Client: The site on TsaE, a tRNA threonylcarbamoyladenosine biosynthesis protein from Chloroflexota, puts an exposed strand and greasy side chains beside charged ones. How can an 86-residue minibinder satisfy both kinds of chemistry?

The target is: MKFKSNSPHETQIFGSKMGALAQNGELFLLNGQLGSGKTTLVQGFAWGAGVEGYAHSPTFILVNQYWGDVKINHVDLYRIENNNLEAHDLGFEEMLEDSVVLVEWYENAKSIFSDEHIRIEFKQGANGPDSRVIELEAVGKYYENWINKLVTEVANG

The starting binder is: GKIEIRIRPSGGALMVRVRVYDDDGNQVDFAILKGTPDELEEALRWLERKFPPDSFDNLDVEIPLPDPDDPDARRLRRLLERVFGR

In silico complex, binder last:
């Protein structure tokens, strides 16, 4: 699935439709350059899941929690240096038991993540400096069905 | 409630784990940070905004460093005591 966004607001609206579908045990892996809109999407996702307030991702924060209709673990691996020991100490498997997990910079610790997930790629779009192409790829049948629900929500909205 | 802060070295930096408990002992908040002592001064300001010190009646800080004279450990302890401690 590809979504074209022309502003941070459009990215947040798309994120909120994702957040409205979120259930415990779901894993979302975000990749893109600094300033590509990853945290903007996380903010929208959190609002769509019923979280009040703002998401923050300074690079020194590895894990932060938000509470809405579901608990969200917002993980940022920018500072993890592809070291499985540091990543193991985060308690990732425990997070999935009772929360939705959103991971920025996941490529810094690929080996710790479940085989099944949604992969989200942020690319520069064609319509100016705020334009983005947000690409979602399902890995596993559960997440293929999840994307189909999202396509319906985006089409109806 | 209670705030628990545990700090350990990790590579050339420090890893800071924060757990927050209500009066019944349930964990109600959580954060993990990583940075050098210089970077953690900014991180402590973020922690203070997220977990205001006057919102807790118990502070538990553990820094399991092998050398008590480590200048980074002493600096971090002083910073934590300034923000959260007594």
């Amino acid at each position: 699935m590809k979504f074209k966004s022309n502003s941070p607001h459009e990215t947040q609206i798309f994120g909120s439709k994702m957040g409205a579908l979120a259930q415990n045990g779901e894993l979302f892996l975000l990749n893109g350059q600094l300033g590509s809109g990853k945290t903007t999407l996380v903010q929208g996702f959190a609002w769509g899941a019923g979280v009040e307030g703002y998401a923050h991702s300074p690079t020194f924060i590895l894990v932060n929690q938000y509470w809405g209709d579901v608990k969200i673990n917002h993980v940022d691996l920018y500072r993890i240096e592809n070291n499985n020991l540091e990543a193991h100490d985060l308690g990732f498997e425990e997070m999935l038991e009772d929360s939705v997990v959103l991971v920025e910079w996941y490529e810094n610790a690929k080996s710790i993540f479940s085989d099944e997930h949604i992969r989200i790629e942020f690319k520069q779009g064609a319509n100016g400096p705020d334009s983005r192409v947000i690409e979602l790829e399902a890995v596993g049948k559960y997440y293929e069905n999840w994307i189909n629900k999202l396509v319906t929500e985006v089409a109806n909205g | 409630g209670k705030i628990e802060i545990r700090i350990r070295p990790s590579g050339g930096a420090l890893m800071v784990r924060v757990r927050v408990y209500d009066d019944d002992g349930n964990q109600v908040d959580f954060a993990i940070l990583k940075g050098t002592p210089d970077e953690l001064e900014e991180a402590l300001r973020w922690l203070e905004r997220k977990f205001p010190p006057d919102s807790f009646d118990n502070l538990d800080v553990e820094i399991p460093l092998p050398d008590p004279d480590d200048p980074d450990a002493r600096r971090l302890r002083r910073l934590l005591e300034r923000v959260f401690g007594r």

Consultant: It begins by pairing its third strand with the target's backbone and laying its first helix over target F60 and I61. All structures and outcomes here come from computed models, not measurements. Each design is compared with the best so far, the reference. Of the residues I name, those from 57 upward are the target's, and the rest are the binder's.

Client: Does the T36D variant lose affinity for the target?

Consultant: No, it is predicted to gain affinity and becomes the reference. This loop threonine has no steady contact, whereas aspartate grazes target R79, perhaps helped by their opposite charges. Binder M15 also picks up packing against L62.

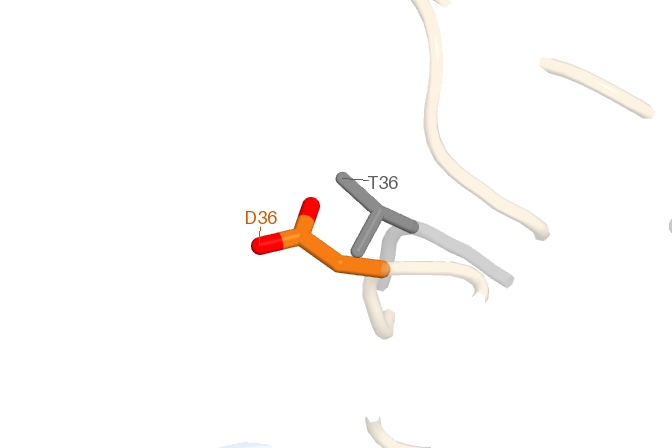
T36D, with no target residue near enough to draw; close-ups show old side chains in gray, new ones in orange and target residues in blue. Only one of the repeated predictions is pictured each time, with dashes for its possible hydrogen bonds; a bond that most other predictions lack is treated as absent in the text.

Client: If we make D29G, F30Q and A43S, do we lose affinity?

Consultant: Yes, predicted affinity falls sharply. Position 29 stays marginal, and Q30 holds target Q65 but gives up V63. Serine 43 only brushes F60, where alanine packs, and binder L33, E42 and W46 lose that ring too, although E39 gains it. No single mutation can be blamed.

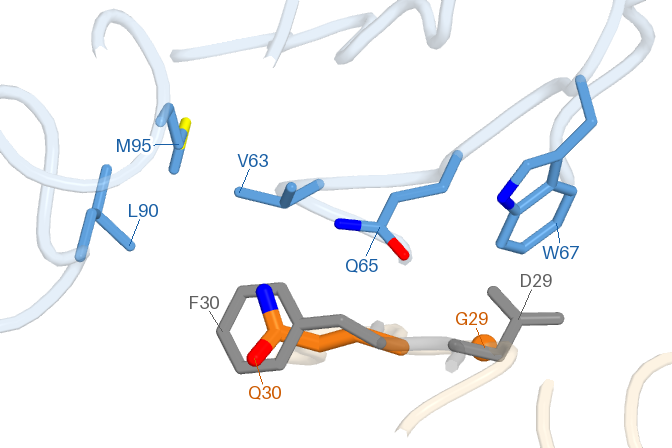
F30Q and D29G with target V63, Q65, W67, L90 and M95.

Client: After E39L, does the binder attach better?

Consultant: No, it is expected to attach less well. The helix glutamate forms a salt bridge with target R79, which leucine hardly reaches. Losing that charge pair is the likely cost.

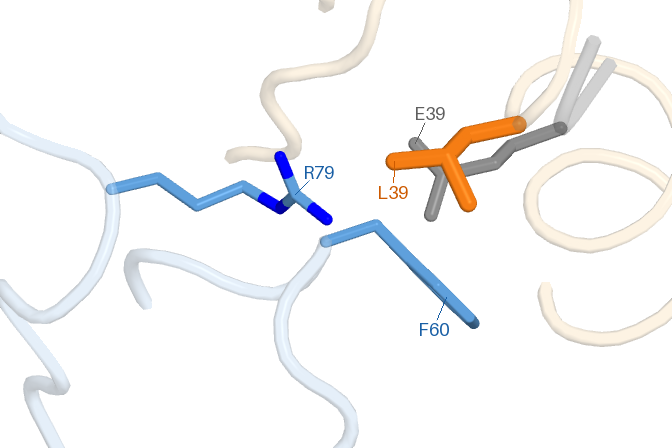
E39L with target F60 and R79.

Client: Does F30Q alone lose affinity?

Consultant: No, it gains predicted affinity and joins T36D in the reference. On the third strand, glutamine keeps phenylalanine's packing against target V63 and Q65 and its backbone hydrogen bond to Q65. It adds a hydrogen bond to N73, which a phenyl ring cannot make and which plausibly explains the gain.

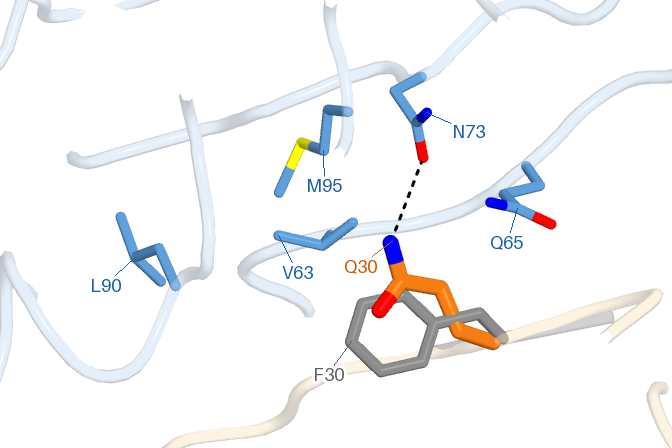
F30Q with target V63, Q65, N73, L90 and M95.

Client: If we make Y21F, L44V and P52N, do we lose affinity?

Consultant: No, the models say we gain it, so all three carry forward. They lie in the second strand, first helix and a loop, respectively. None steadily touches the target before or after, so contacts explain neither the gain nor which mutation matters.

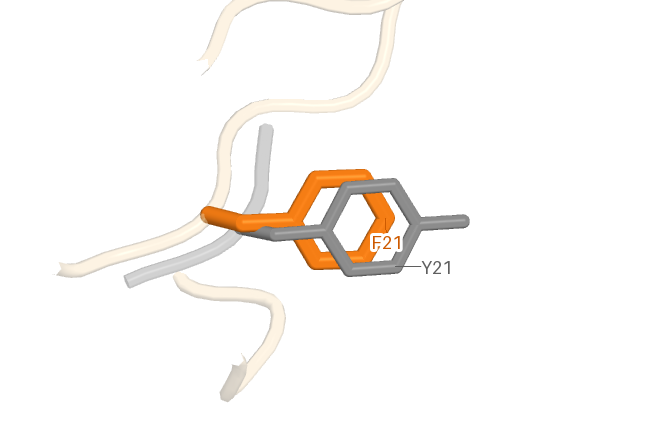
Y21F, with no target residue near enough to draw.

Client: With A43S by itself, does the binder attach better?

Consultant: No, it is predicted to attach less well. The helix alanine packs against target F60, while serine shifts to I61. Binder L33 also loses F60, and Q30 loses N73, despite some new packing nearby. A hydroxyl probably suits this greasy patch poorly.

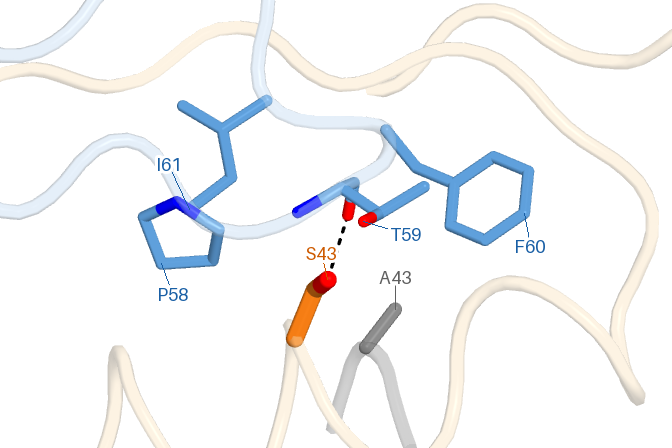
A43S with target P58, T59, F60 and I61.

Client: Does the L33K variant lose affinity?

Consultant: Yes, a large loss is predicted, and the models settle on no reliable binding arrangement. The third-strand leucine rests against target F60 and I61. Lysine would presumably bury a charge there, though its contacts cannot be established.

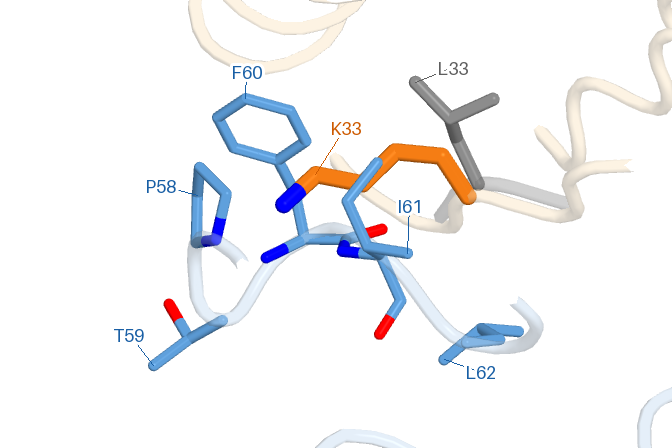
L33K laid onto the reference's pose, with target P58, T59, F60, I61 and L62.

Client: If we make E39F, do we lose affinity?

Consultant: Yes, computed affinity falls. Phenylalanine packs against target F60, but the salt bridge to R79 goes, as does a backbone hydrogen bond from binder K34 to R79. The new packing apparently cannot repay those losses.

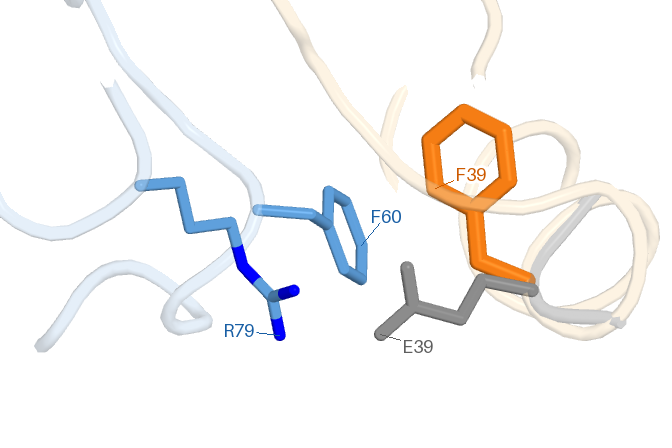
E39F with target F60 and R79.

Client: After S10R, E39K and E42A, does the binder attach better?

Consultant: No, it is expected to attach far less well. On the first strand, R10 trades serine's hydrogen bond to target E86 for a salt bridge with D89. In the helix, K39 loses R79, whose charge it now shares, and A42 retains only a trace of glutamate's packing on F60. Their separate effects are unresolved.

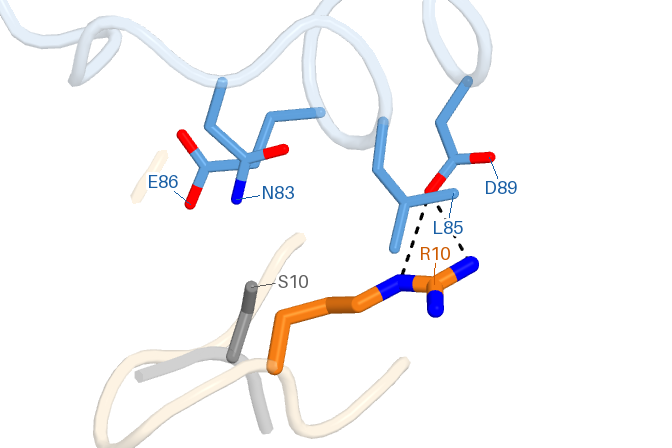
S10R with target N83, L85, E86 and D89.

Client: Does E39L lose affinity on the present reference?

Consultant: Yes, and this time the predicted loss is large. Leucine only skims target F60 and R79, and both the salt bridge and K34's backbone bond to R79 disappear. This again suggests that position 39 needs its negative charge.

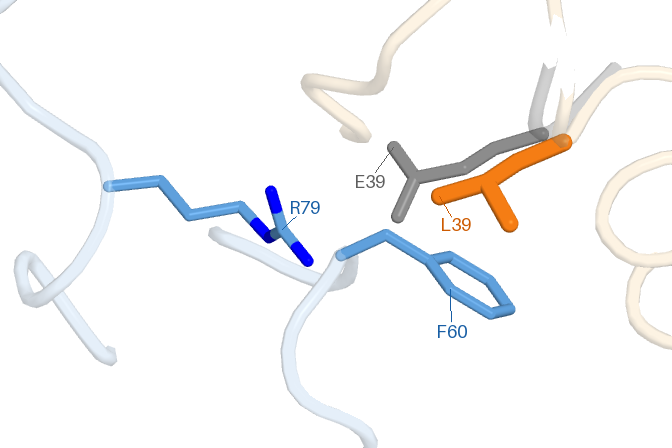
E39L with target F60 and R79.

Client: If we make D29N, K34W and W46L, do we lose affinity?

Consultant: Yes, modelled affinity drops steeply. N29 gains a backbone hydrogen bond to target Q65. W34 keeps the backbone pairing with F60 and packs against L62, R79 and I80, but forfeits lysine's E86 salt bridge and hydrogen bonds to R79. L46 retains P58 and F60 while losing S57, I61 and N64. Either of those last two mutations could be costly.

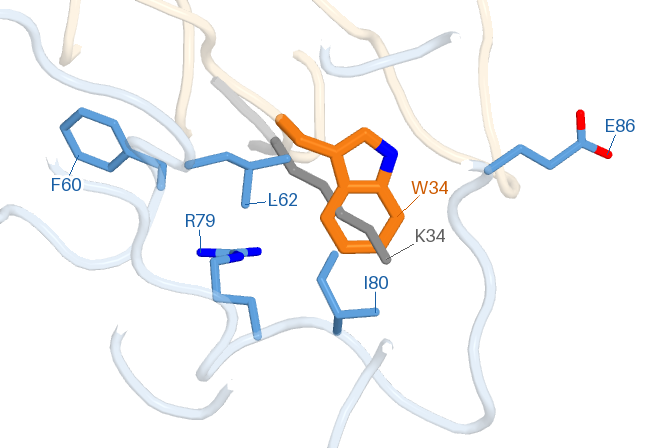
K34W with target F60, L62, R79, I80 and E86.

Client: After S10E, Q30F and E39F, does the binder attach better?

Consultant: No, the prediction is much weaker attachment. E10 puts a negative charge beside target E86, where serine makes a hydrogen bond. F30 gives up N73, F39 gives up R79, and binder R8 loses its salt bridge to D89. Repulsion and missing polar partners may both contribute.

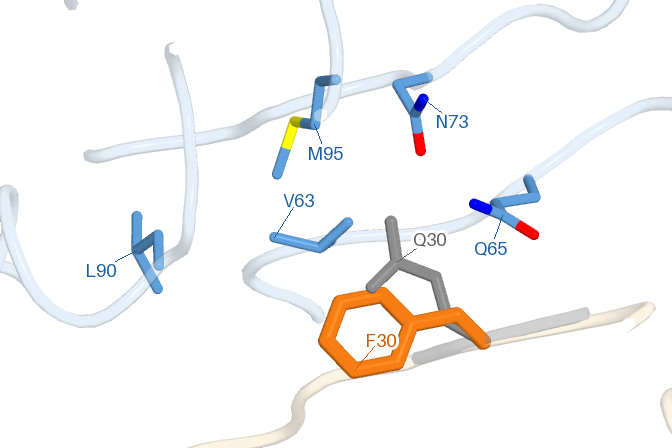
Q30F with target V63, Q65, N73, L90 and M95.

Client: Does the K34R variant lose affinity?

Consultant: No, predicted affinity is about the same, and the reference keeps lysine. Arginine preserves the third strand's pairing with target F60, the packing on L62 and the E86 salt bridge, though one hydrogen bond to R79 goes. Either long, positive side chain seems to serve.

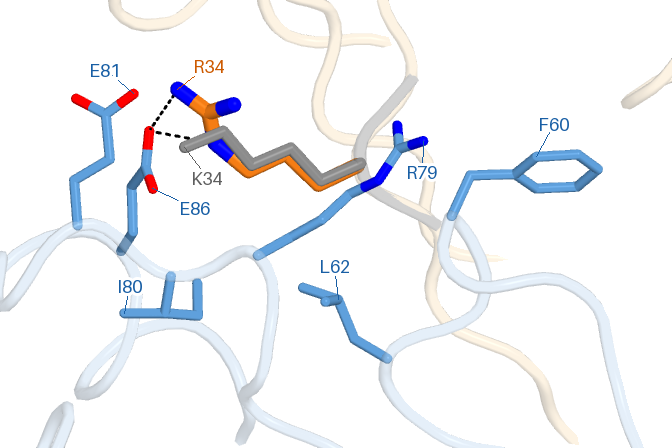
K34R with target F60, L62, R79, I80, E81 and E86.

Client: If we make D29Y, do we lose affinity?

Consultant: Yes, predicted affinity falls a long way. The third-strand aspartate lightly touches target Q65 and W67, whereas tyrosine packs against N64 and hydrogen-bonds to it. Meanwhile, binder W46 and K50 lose their contacts with N64, and Q30 loses N73 while gaining backbone bonds to Q65. The ring appears to displace more useful partners.

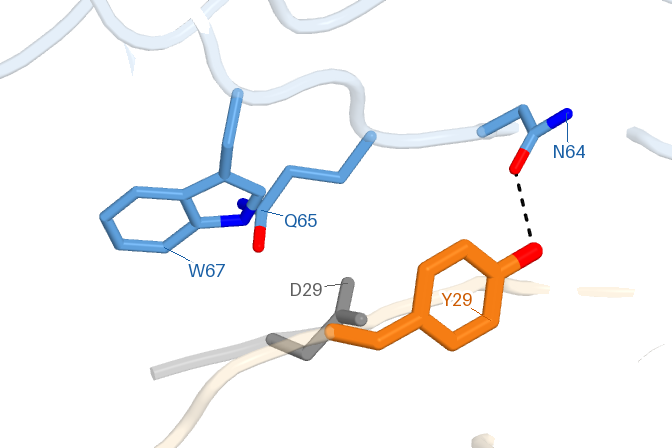
D29Y with target N64, Q65 and W67.

Client: After A31M, does the binder attach better?

Consultant: No, it is modelled as attaching far less well. This third-strand alanine scarcely meets target V63. Methionine reaches I61, but binder L33 loses that residue, M15 loses L62 and Q30 loses N73. The extra bulk probably disturbs the fit along the paired strands.

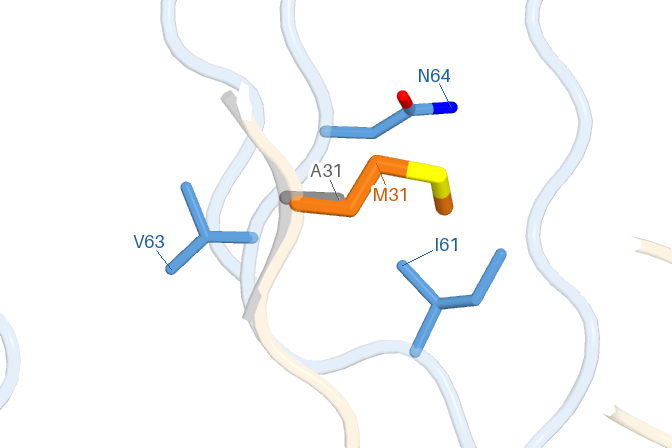
A31M with target I61, V63 and N64.

Client: Does the M15G variant lose affinity?

Consultant: Yes, it is expected to. From the second strand, methionine packs against target L62 and E86, while glycine makes no steady contact. Binder R8 and S10 also lose their bonds to D89 and E86, suggesting that methionine helps seat this edge of the sheet.

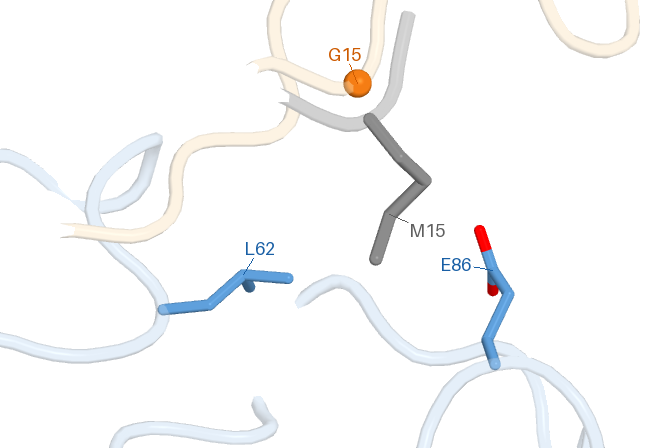
M15G with target L62 and E86.

Client: If we make R8N, V28A and I32T, do we lose affinity?

Consultant: Yes, computed affinity falls. On the first strand, N8 loses the salt bridge to target D89. On the third, A28 lacks valine's backbone hydrogen bond to W67, while T32 keeps isoleucine's backbone pairing and its packing on L62, V63 and L90. The lost bonds are plausible causes, but threonine's polarity could matter too.

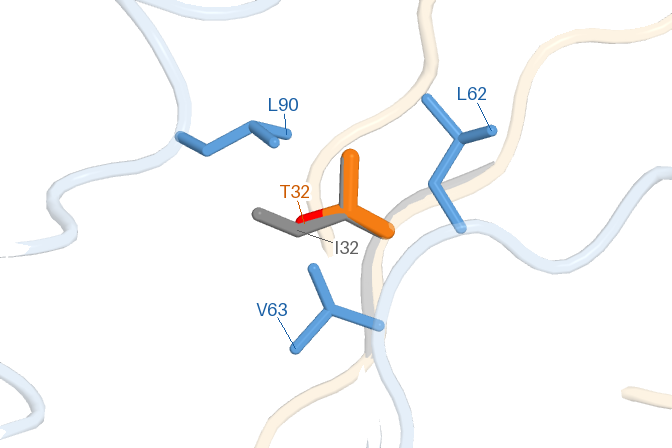
I32T with target L62, V63 and L90.

Client: After W46V, does the binder attach better?

Consultant: No, it is predicted to attach far less well. The helix tryptophan spans target S57, P58, F60, I61 and N64. Valine, like leucine earlier, reaches only P58 and F60, so the broad ring is probably needed to cover this surface.

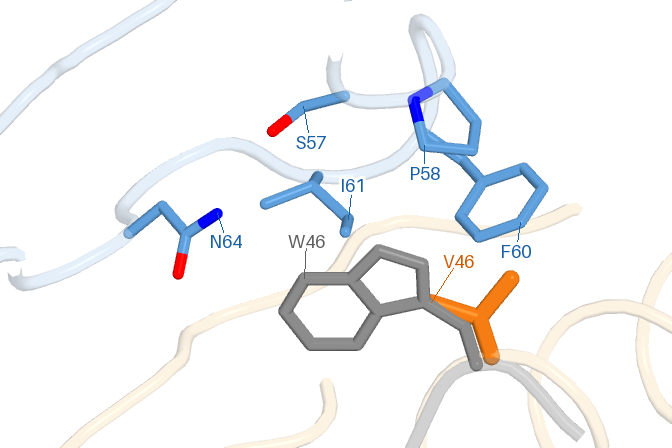
W46V with target S57, P58, F60, I61 and N64.

Client: Which design is best overall?

Consultant: The one carrying T36D, F30Q, Y21F, L44V and P52N. It is predicted to bind far better than the start, with a confidently modelled interface.

Its sequence is: GKIEIRIRPSGGALMVRVRVFDDDGNQVDQAILKGDPDELEEAVRWLERKFNPDSFDNLDVEIPLPDPDDPDARRLRRLLERVFGR

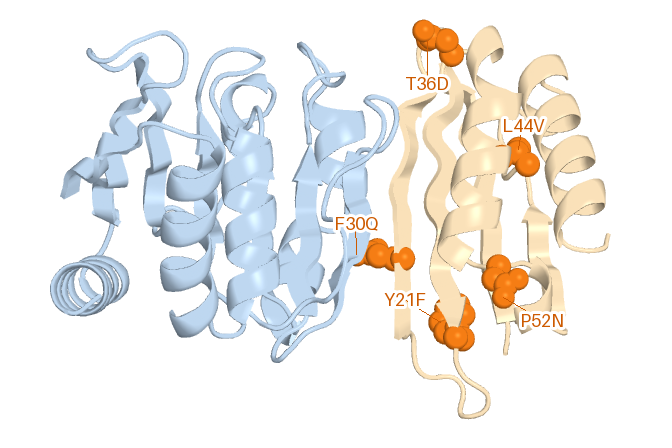
The final complex, with the target pale blue, the binder pale orange and side chains that differ from the start as orange spheres.

Client: What does this target want from a binder?

Consultant: The predictions favor a strand paired with the target's backbone through binder I32 and K34, with nonpolar cover around it: L33, A43 and a broad W46 over target F60 and I61, and M15 against L62.

At the margins they favor matched polar partners: glutamate at 39 for target R79, with aspartate at 36 nearby, lysine or arginine at 34 for E86, and glutamine at 30 for N73. R8, S10 and K50 supply further modelled bonds, though none is tested alone.

They disfavor charge at 33, a hydroxyl at 43, shrinking 15 or 46, and replacing the acid at 39. They also disfavor bulk at 29 or 31, where a new contact comes at the expense of those the neighbours already make.